# Design review: a nanobody against a Bacillales acetyltransferase

The starting design is a nanobody (VHH) that meets its target, an acetyltransferase from Bacillales, through all three CDR loops.

Target sequence: MIIDNLESVKFRAAQRADLNFIAELESAPENAVFIQPWSIQKHELSLSNPDIRYFIIEAVPDDSPVGYIILAGLCSPHDSLELTRIVISRKGGGYGTAAFRLLKKWAFENVSANRLWLDVKTHNERAIYLYKKMGFTLEGTLRDCIKSGDTYESLHIMSLLRSEYD

Starting design: EVKLVESGGGLVQPGGSLRLSCAASGSISRFNTMGWYRQTPGKQRDLVADIFIDGSTYYGDSVKGRFTISRDNTKNTVYLQMNSLKPEDTAVYYCYGETVKADDYWGQGTQVTVSS

The two are predicted to dock like this:
């Protein structure tokens, strides 16, 4: 789905051909410290799931792919949409901010969600800063919920409500 | 339409202090982020400090430990307390606010000059 916009990026519905791009981004060292890569098979199953939406983020003038988004909860009876992943391939161009502007519009105006939420590793200070700047509020922390080698990591749960967006 | 008006700028000696104020013509609770940027001639605006709707703050590296941002919702005003000022802090300081929909609002700027 292409969403008309005022920003430096647009969203395109992802297809199977896009999964190589997605897998390469997930395995890049700068991303792998913060997200768990999925197998191609898991991405294929998710792409066909009606509860899940994949977008490719494209830069506006040249349509080059600059990131991707995975959302879950389209079939939720609670109007609660999870931002499962957002990954930007080119930093410093304002693409993350632009993508979030479009995502909030899509979530609250097109999907009519009540709640857009995410989790983030507590040590991912850059992402936490961006999410706060985008209007997300910390709801709580899942303590030591991920085993990482001989250590444990925690996740913040953050959300944005329709009443805060409106 | 909310307007943002800065005050408190001026000339100060190195090591001195200034307090900038940013008065809003309406409720600042509409802003999910408010803050200060600064600009020296010929350069891009640099982040000085953010204050978020939940009260948490963020500072640019060059001012951390010396500057403090705060807000008073009853006065619809955001403050920047600037201590231990250096000549490198000389700039035009802009107040800004940003809504959840990413509409941004900017003040006109106030000059801060740190000089002997």
């Amino acid at each position: 789905m292409i969403i008309d916009n005022l920003e430096s990026v647009k969203f395109r519905a992802a297809q199977r051909a896009d999964l190589n791009f997605i897998a390469e981004l997930e395995s890049a060292p700068e991303n792998a410290v913060f997200i768990q890569p999925w197998s191609i098979q898991k991405h294929e199953l998710s792409l066909s799931n009606p509860d899940i939406r994949y977008f490719i983020i494209e830069a506006v003038p040249d349509d080059s792919p600059v990131g991707y988004i995975i959302l879950a909860g389209l079939c939720s009876p609670h109007d609660s949409l999870e931002l499962t992943r957002i990954v930007i391939s080119r930093k410093g161009g304002g693409y993350g901010t632009a993508a979030f502007r479009l995502l909030k519009k899509w979530a609250f105006e097109n999907v009519s969600a009540n709640r857009l939420w995410l989790d983030v590793k507590t040590h991912n200070e850059r992402a936490i800063y961006l999410y706060k700047k985008m209007g997300f509020t910390l709801e709580g922390t899942l303590r030591d919920c991920i085993k990482s080698g001989d250590t444990y990591e925690s996740l913040h749960i953050m959300s944005l409500l329709r009443s805060e967006y409106d | 339409e909310v307007k943002l008006v800065e005050s408190g700028g001026g000339l100060v000696q190195p090591g001195g202090s200034l307090r900038l104020s940013c008065a809003a013509s309406g409720s600042i609770s509409r802003f999910n982020t408010m803050g200060w940027y600064r600009q020296t001639p010929g350069k891009q605006r640099d982040l000085v400090a953010d204050i978020f709707i939940d009260g948490s703050t963020y500072y640019g590296d060059s001012v951390k430990g010396r500057f403090t941002i705060s807000r008073d919702n009853t006065k619809n005003t955001v403050y920047l307390q600037m201590n231990s000022l250096k000549p490198e802090d000389t700039a035009v300081y802009y107040c800004y606010g940003e809504t959840v929909k990413a509409d941004d609002y900017w003040g006109q700027g106030t000059q801060v000059t740190v000089s002997s």

Numbering runs sequentially along each chain, without an antibody scheme. All structures and outcomes here are computed predictions, not measurements.

The binder's CDR2 lies along the target helix bearing Tyr129, Lys132 and Lys133, with CDR1 at that helix's end, by Gly135. CDR3 reaches target Arg101, Lys104, Leu160, Glu164 and Tyr165. Each variant mutates the best design so far and is compared with it, and only improvements are carried forward.

## p.Phe52Ala and p.Val100Ile

Given p.Phe52Ala and p.Val100Ile, the variant is expected to fall far short of the starting design in binding. Binder Phe52 originally rests against target Tyr129, Lys132 and Lys133, and binder Val100 against target Leu160, Glu164 and Tyr165. No reliable pose emerges, so either the lost ring or the added bulk could be responsible.

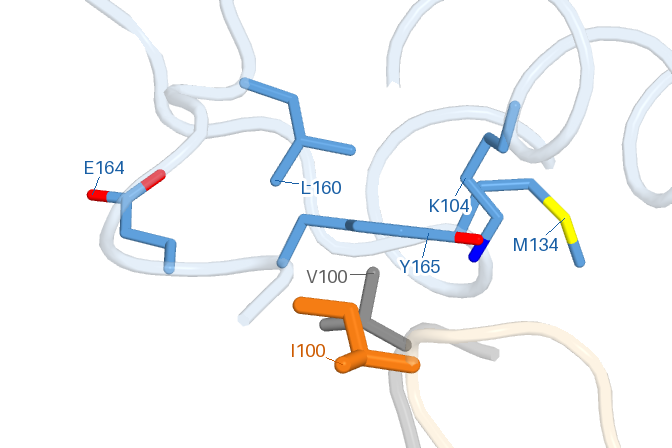
p.Val100Ile near target Leu160, Glu164 and Tyr165, with the old side chain gray, the new one orange and target residues blue. Dashes in these pictures mark polar contacts in a single prediction; the text follows the consensus of the predictions, so the two can differ.

## p.Lys101Arg and p.Asp104Glu

These CDR3 mutations bring a predicted affinity gain, and both are kept. Binder Arg101 retains the lysine's packing against target Tyr165, adding a hydrogen bond to its backbone and salt bridges to target Glu109 and Asp166. Binder Glu104 pairs with target Arg101, where the shorter aspartate had no lasting contact. Longer reach may help at either position.

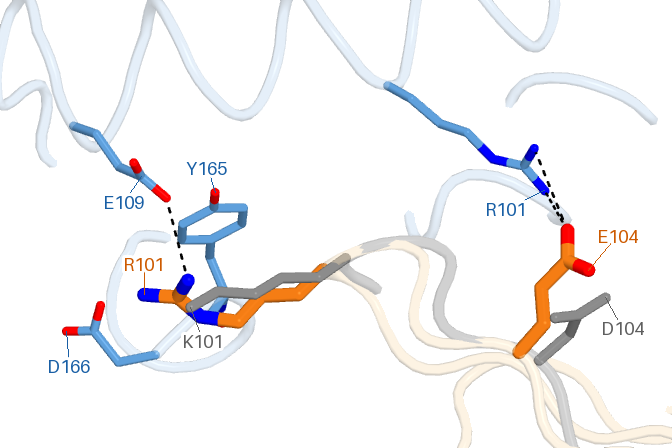
p.Lys101Arg and p.Asp104Glu with target Arg101, Glu109, Tyr165 and Asp166.

## p.Asn32Ser and p.Tyr58Leu

This pair greatly weakens predicted affinity. Binder Asn32 normally hydrogen-bonds to the target's Lys133 backbone, and binder Tyr58 leans on target Tyr129. The variant cannot be placed with confidence; losing the aromatic pairing is one possible cause.

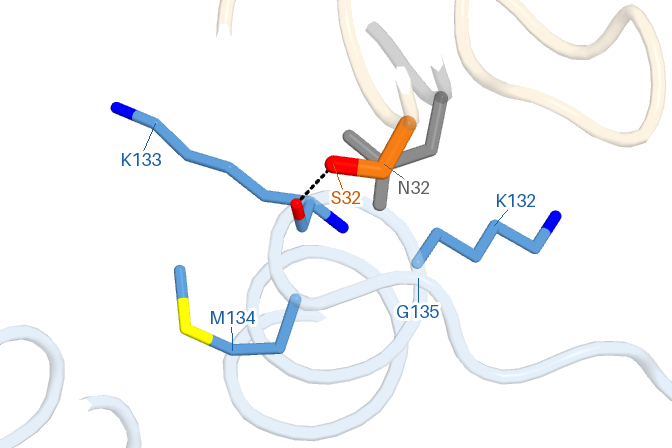
p.Asn32Ser beside target Lys132, Lys133, Met134 and Gly135.

## p.Arg101Ala and p.Ala102Glu

What these mutations produce is much weaker predicted binding, with no dependable pose. The first removes the binder's salt bridges to target Glu109 and Asp166. The second puts a larger, charged side chain where alanine sat against target Arg101. Their effects cannot be separated.

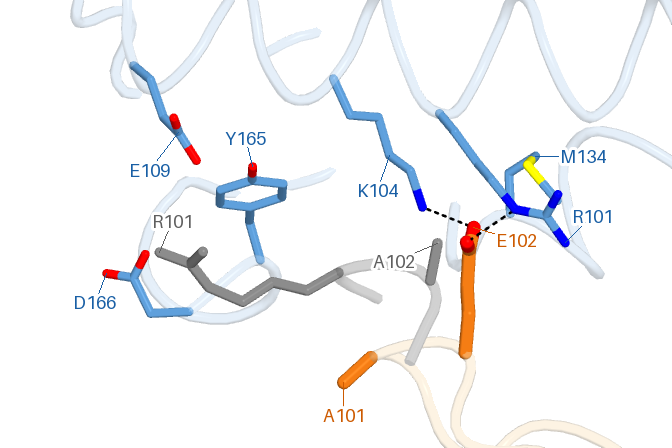
p.Arg101Ala and p.Ala102Glu among target Arg101, Glu109, Tyr165 and Asp166.

## p.Asp54Ser

Following p.Asp54Ser, the binder is expected to hold the target less tightly. Aspartate only grazes target Lys132, but serine loses that contact, and binder Ser56 loses its hydrogen bond to the same lysine. A nearby negative charge may help position it.

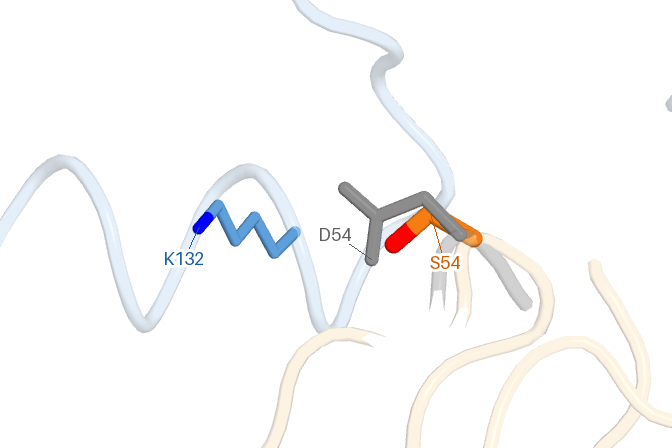
p.Asp54Ser near target Lys132.

## p.Asn32Ala

With p.Asn32Ala, predicted affinity increases, and this becomes the best design so far. Alanine gives up the hydrogen bond to the target's Lys133 backbone and only brushes target Lys132 through Gly135. The contacts do not explain the gain, though a small nonpolar group may be cheaper to bury than an amide.

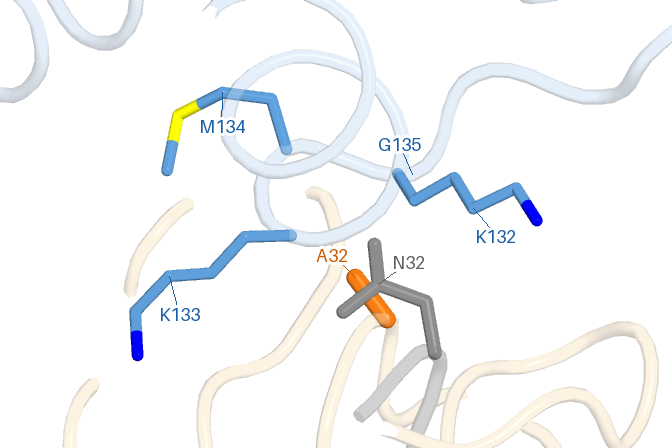
p.Asn32Ala beside target Lys132, Lys133, Met134 and Gly135.

## p.Ile53Lys

Given p.Ile53Lys, the variant is expected to surpass the best design so far in binding, and the mutation stays. Isoleucine hardly meets target Gly135, whereas lysine forms a salt bridge with target Glu164. A long, positive side chain appears to suit this CDR2 position.

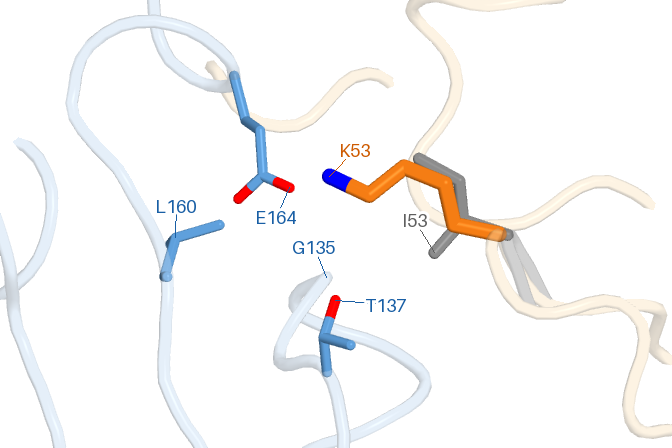
p.Ile53Lys with target Gly135, Thr137, Leu160 and Glu164.

## p.Ile28Leu and p.Ala102Gly

This variant shows a predicted affinity gain, and both mutations carry forward. Binder position 28 has no persistent target contact before or after. Gly102 eases away from target Arg101 while binder Glu104 now packs against it. Removing the methyl group may make room, although neither mutation is tested alone.

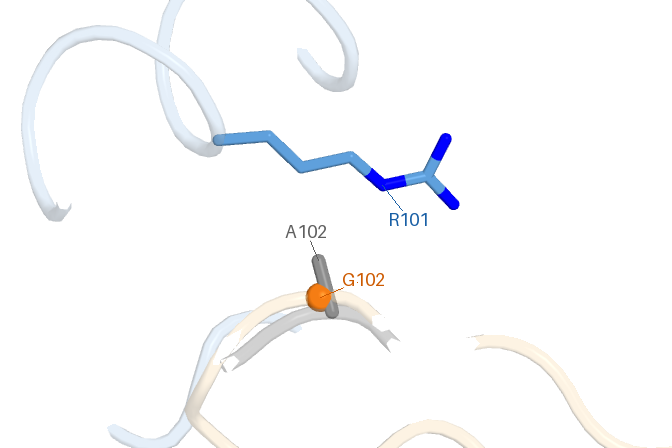
p.Ala102Gly next to target Arg101.

## p.Thr33Glu and p.Phe52Trp

Together these sharply weaken predicted affinity. Binder Thr33 by now hydrogen-bonds to the backbone of target Lys133, which Glu33 scarcely reaches. Trp52 keeps phenylalanine's neighbors, but binder Asp50 loses target Tyr129, and framework Tyr37 loses its hydrogen bond to target Lys133. The larger side chains may crowd this patch.

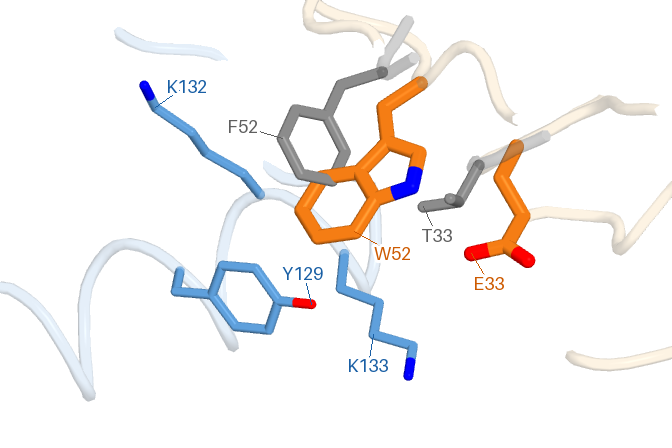
p.Thr33Glu and p.Phe52Trp against target Tyr129, Lys132 and Lys133.

## p.Ala32Ser and p.Thr99Ile

The predicted result of this pair is weaker binding. Binder Ser32 trades alanine's packing against target Met134 for a hydrogen bond to the Lys133 backbone, and binder Ile99 loses threonine's faint contact with target Lys104. Binder Tyr37 and Asp50 also lose their bonds to target Lys133, which may outweigh the new one.

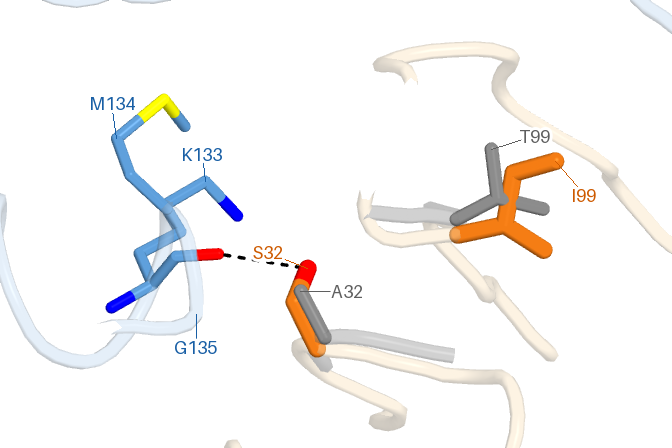
p.Ala32Ser and p.Thr99Ile with target Lys133, Met134 and Gly135.

## p.Phe52Met

Following p.Phe52Met, the nanobody is predicted to bind less tightly. Methionine still meets target Tyr129, Lys132 and Lys133, and binder Asp54 gains a salt bridge to Lys132, but binder Thr33 and Ser56 lose their hydrogen bonds. The flat, rigid ring may organize its neighbors better than a flexible chain does.

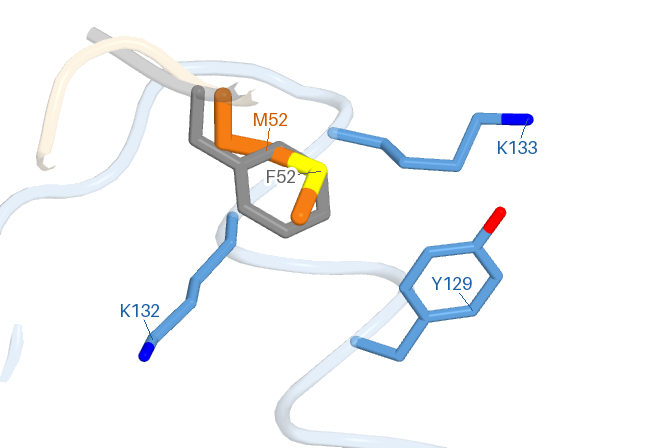
p.Phe52Met against target Tyr129, Lys132 and Lys133.

## p.Glu98Asp

Predicted affinity decreases with p.Glu98Asp. Both acids form a salt bridge with target Arg101, so the contacts leave the loss unexplained. The shorter side chain may simply make that pairing with poorer geometry.

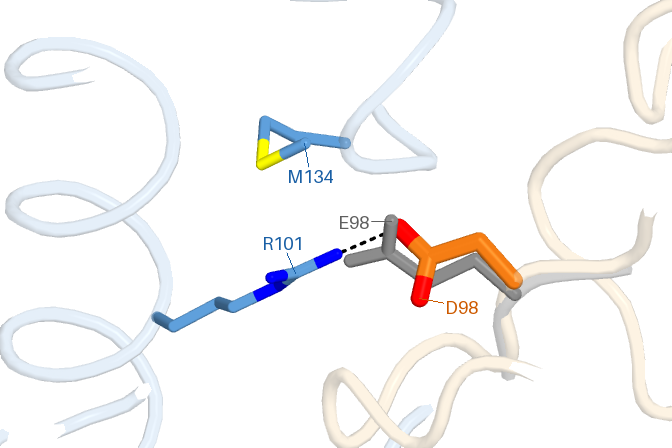
p.Glu98Asp near target Arg101 and Met134.

## p.Phe52Leu

Given p.Phe52Leu, binding is expected to fall short of the best design so far. Leucine touches the same target residues as phenylalanine, and binder Asp54, Ser56 and Tyr58 gain contacts. However, binder Thr33 and Tyr37 lose hydrogen bonds to target Lys133, as does binder Lys53 to target Gly135. Hydrophobicity alone seems insufficient.

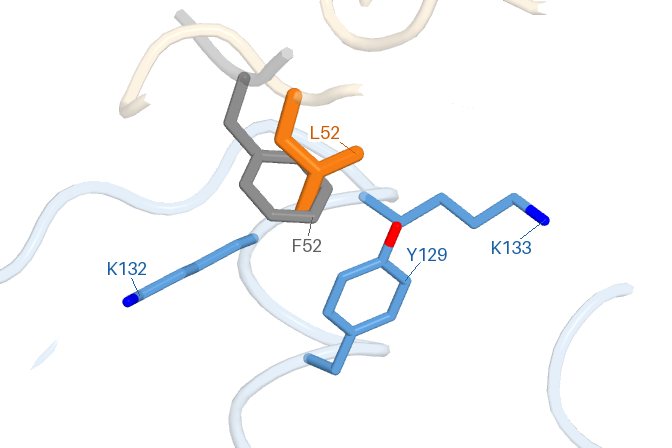
p.Phe52Leu against target Tyr129, Lys132 and Lys133.

## p.Thr33Leu and p.Asp54Asn

These mutations bring a large predicted affinity loss, and no trustworthy pose is found. Leucine lacks the hydroxyl of binder Thr33, which sits against target Lys133, and asparagine removes the negative charge near target Lys132. Either could contribute.

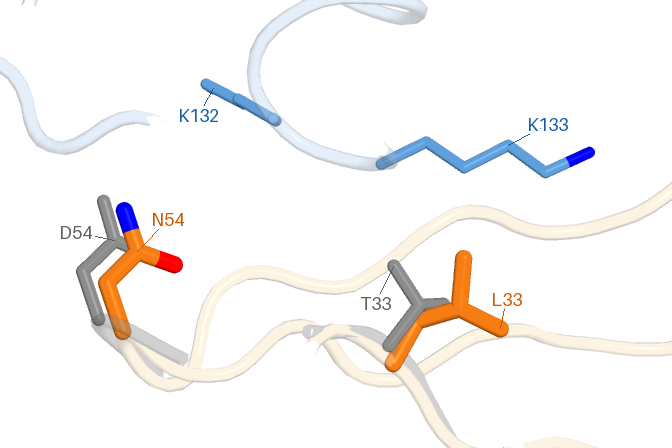
p.Thr33Leu and p.Asp54Asn beside target Lys132 and Lys133.

## p.Arg101Ser

This mutation leaves predicted affinity about as it is, so arginine stays. Binder Ser101 loses the salt bridge to target Glu109 but still lies against target Tyr165. That bridge therefore seems dispensable, which cautions against crediting it for the earlier CDR3 gain.

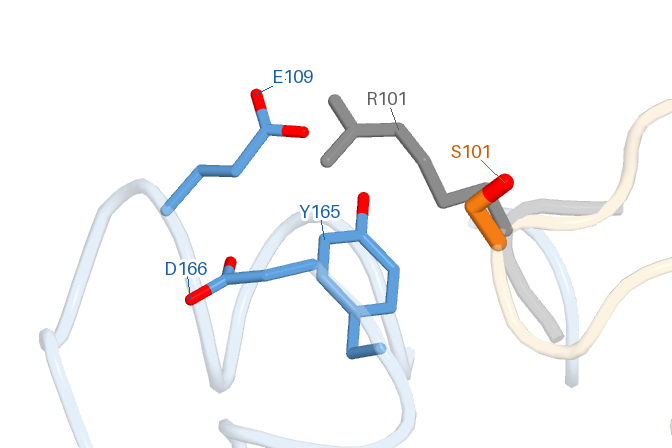
p.Arg101Ser near target Glu109, Tyr165 and Asp166.

## p.Phe52Lys

What p.Phe52Lys produces is far weaker predicted binding. Unlike phenylalanine, lysine misses target Tyr129, and it brings positive charge beside target Lys132 and Lys133, where repulsion is likely. Binder Tyr37 and Asp50 lose their bonds to Lys133, and a new salt bridge from binder Asp54 to Lys132 does not compensate.

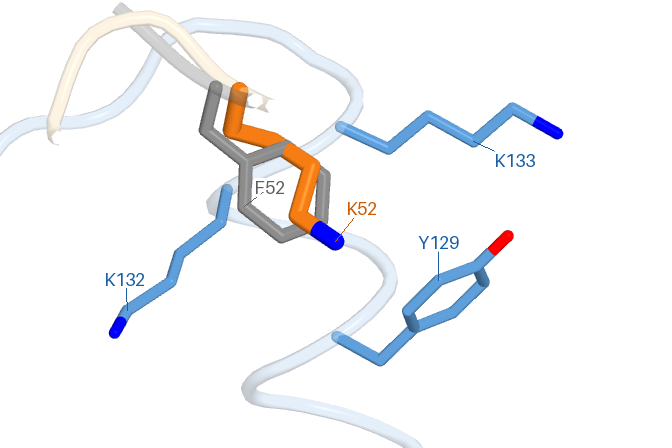
p.Phe52Lys against target Tyr129, Lys132 and Lys133.

## p.Phe52Leu and p.Tyr58Phe

Following these mutations, the binder is expected to grip less tightly. Binder Phe58 keeps the packing against target Tyr129 and adds a hydrogen bond through its own backbone. Yet binder Thr33, Tyr37 and Lys53 lose the same hydrogen bonds as with p.Phe52Leu alone, suggesting that leucine remains the problem.

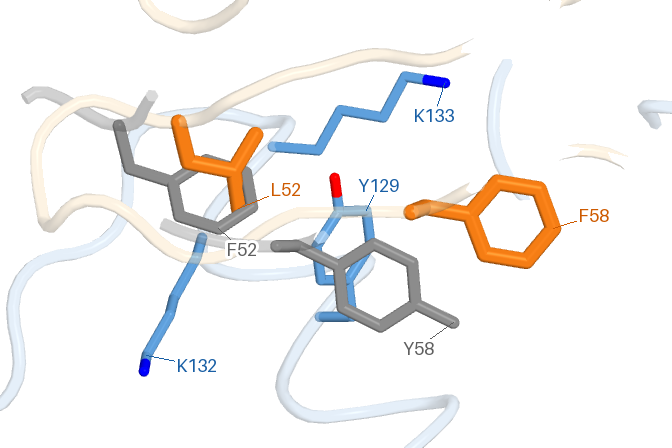
p.Phe52Leu and p.Tyr58Phe with target Tyr129, Lys132 and Lys133.

## p.Thr33Ile

With p.Thr33Ile, predicted affinity decreases. Isoleucine preserves threonine's branching and its packing against target Lys133, but the hydrogen bond to that residue's backbone disappears, along with the bonds from binder Tyr37 and Asp50 to that lysine. Threonine's small size and hydroxyl probably support this network.

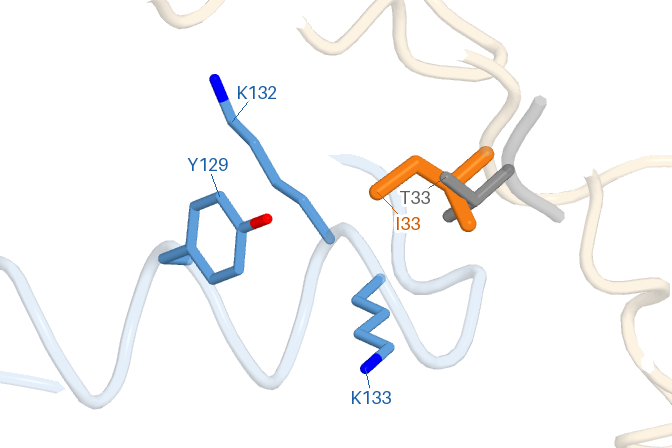
p.Thr33Ile near target Tyr129, Lys132 and Lys133.

## The best design overall

The best design carries p.Ile28Leu, p.Asn32Ala, p.Ile53Lys, p.Lys101Arg, p.Ala102Gly and p.Asp104Glu. It is predicted to bind far better than the starting design, with a confidently modelled interface.

Final sequence: EVKLVESGGGLVQPGGSLRLSCAASGSLSRFATMGWYRQTPGKQRDLVADIFKDGSTYYGDSVKGRFTISRDNTKNTVYLQMNSLKPEDTAVYYCYGETVRGDEYWGQGTQVTVSS

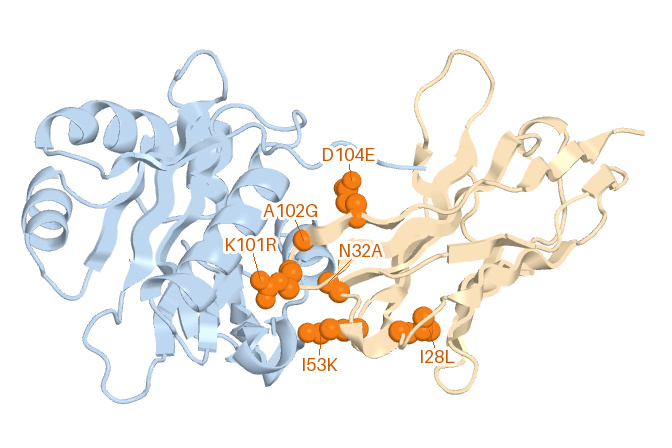
The final complex, with the target pale blue, the binder pale orange and side chains that differ from the start as orange spheres.

## What this target wants from a binder

The predictions favor an interface centered on target Tyr129, Lys132 and Lys133. Binder Phe52 covers all of them and outperforms methionine, leucine and especially lysine. Around it, binder Thr33, Tyr37 and Asp50 make polar bonds to Lys133, Tyr58 meets Tyr129, and Ser56 and the acidic Asp54 face Lys132. Nearby, the binder does best with a small alanine at 32 and a lysine at 53 that reaches target Glu164.

In CDR3, the predictions favor glutamates at 98 and 104 facing target Arg101, with glycine at 102, although the choices at 102 and 104 are supported only in combination with other mutations. Binder Val100 sits against target Leu160, Glu164 and Tyr165, while binder position 101 accepts arginine or serine.

They argue against replacing binder Phe52, enlarging Thr33, neutralizing Asp54 or shortening Glu98. Above all, avoid trading away the bonds around target Lys133: variants that gain contacts elsewhere at their expense are consistently predicted to bind more weakly.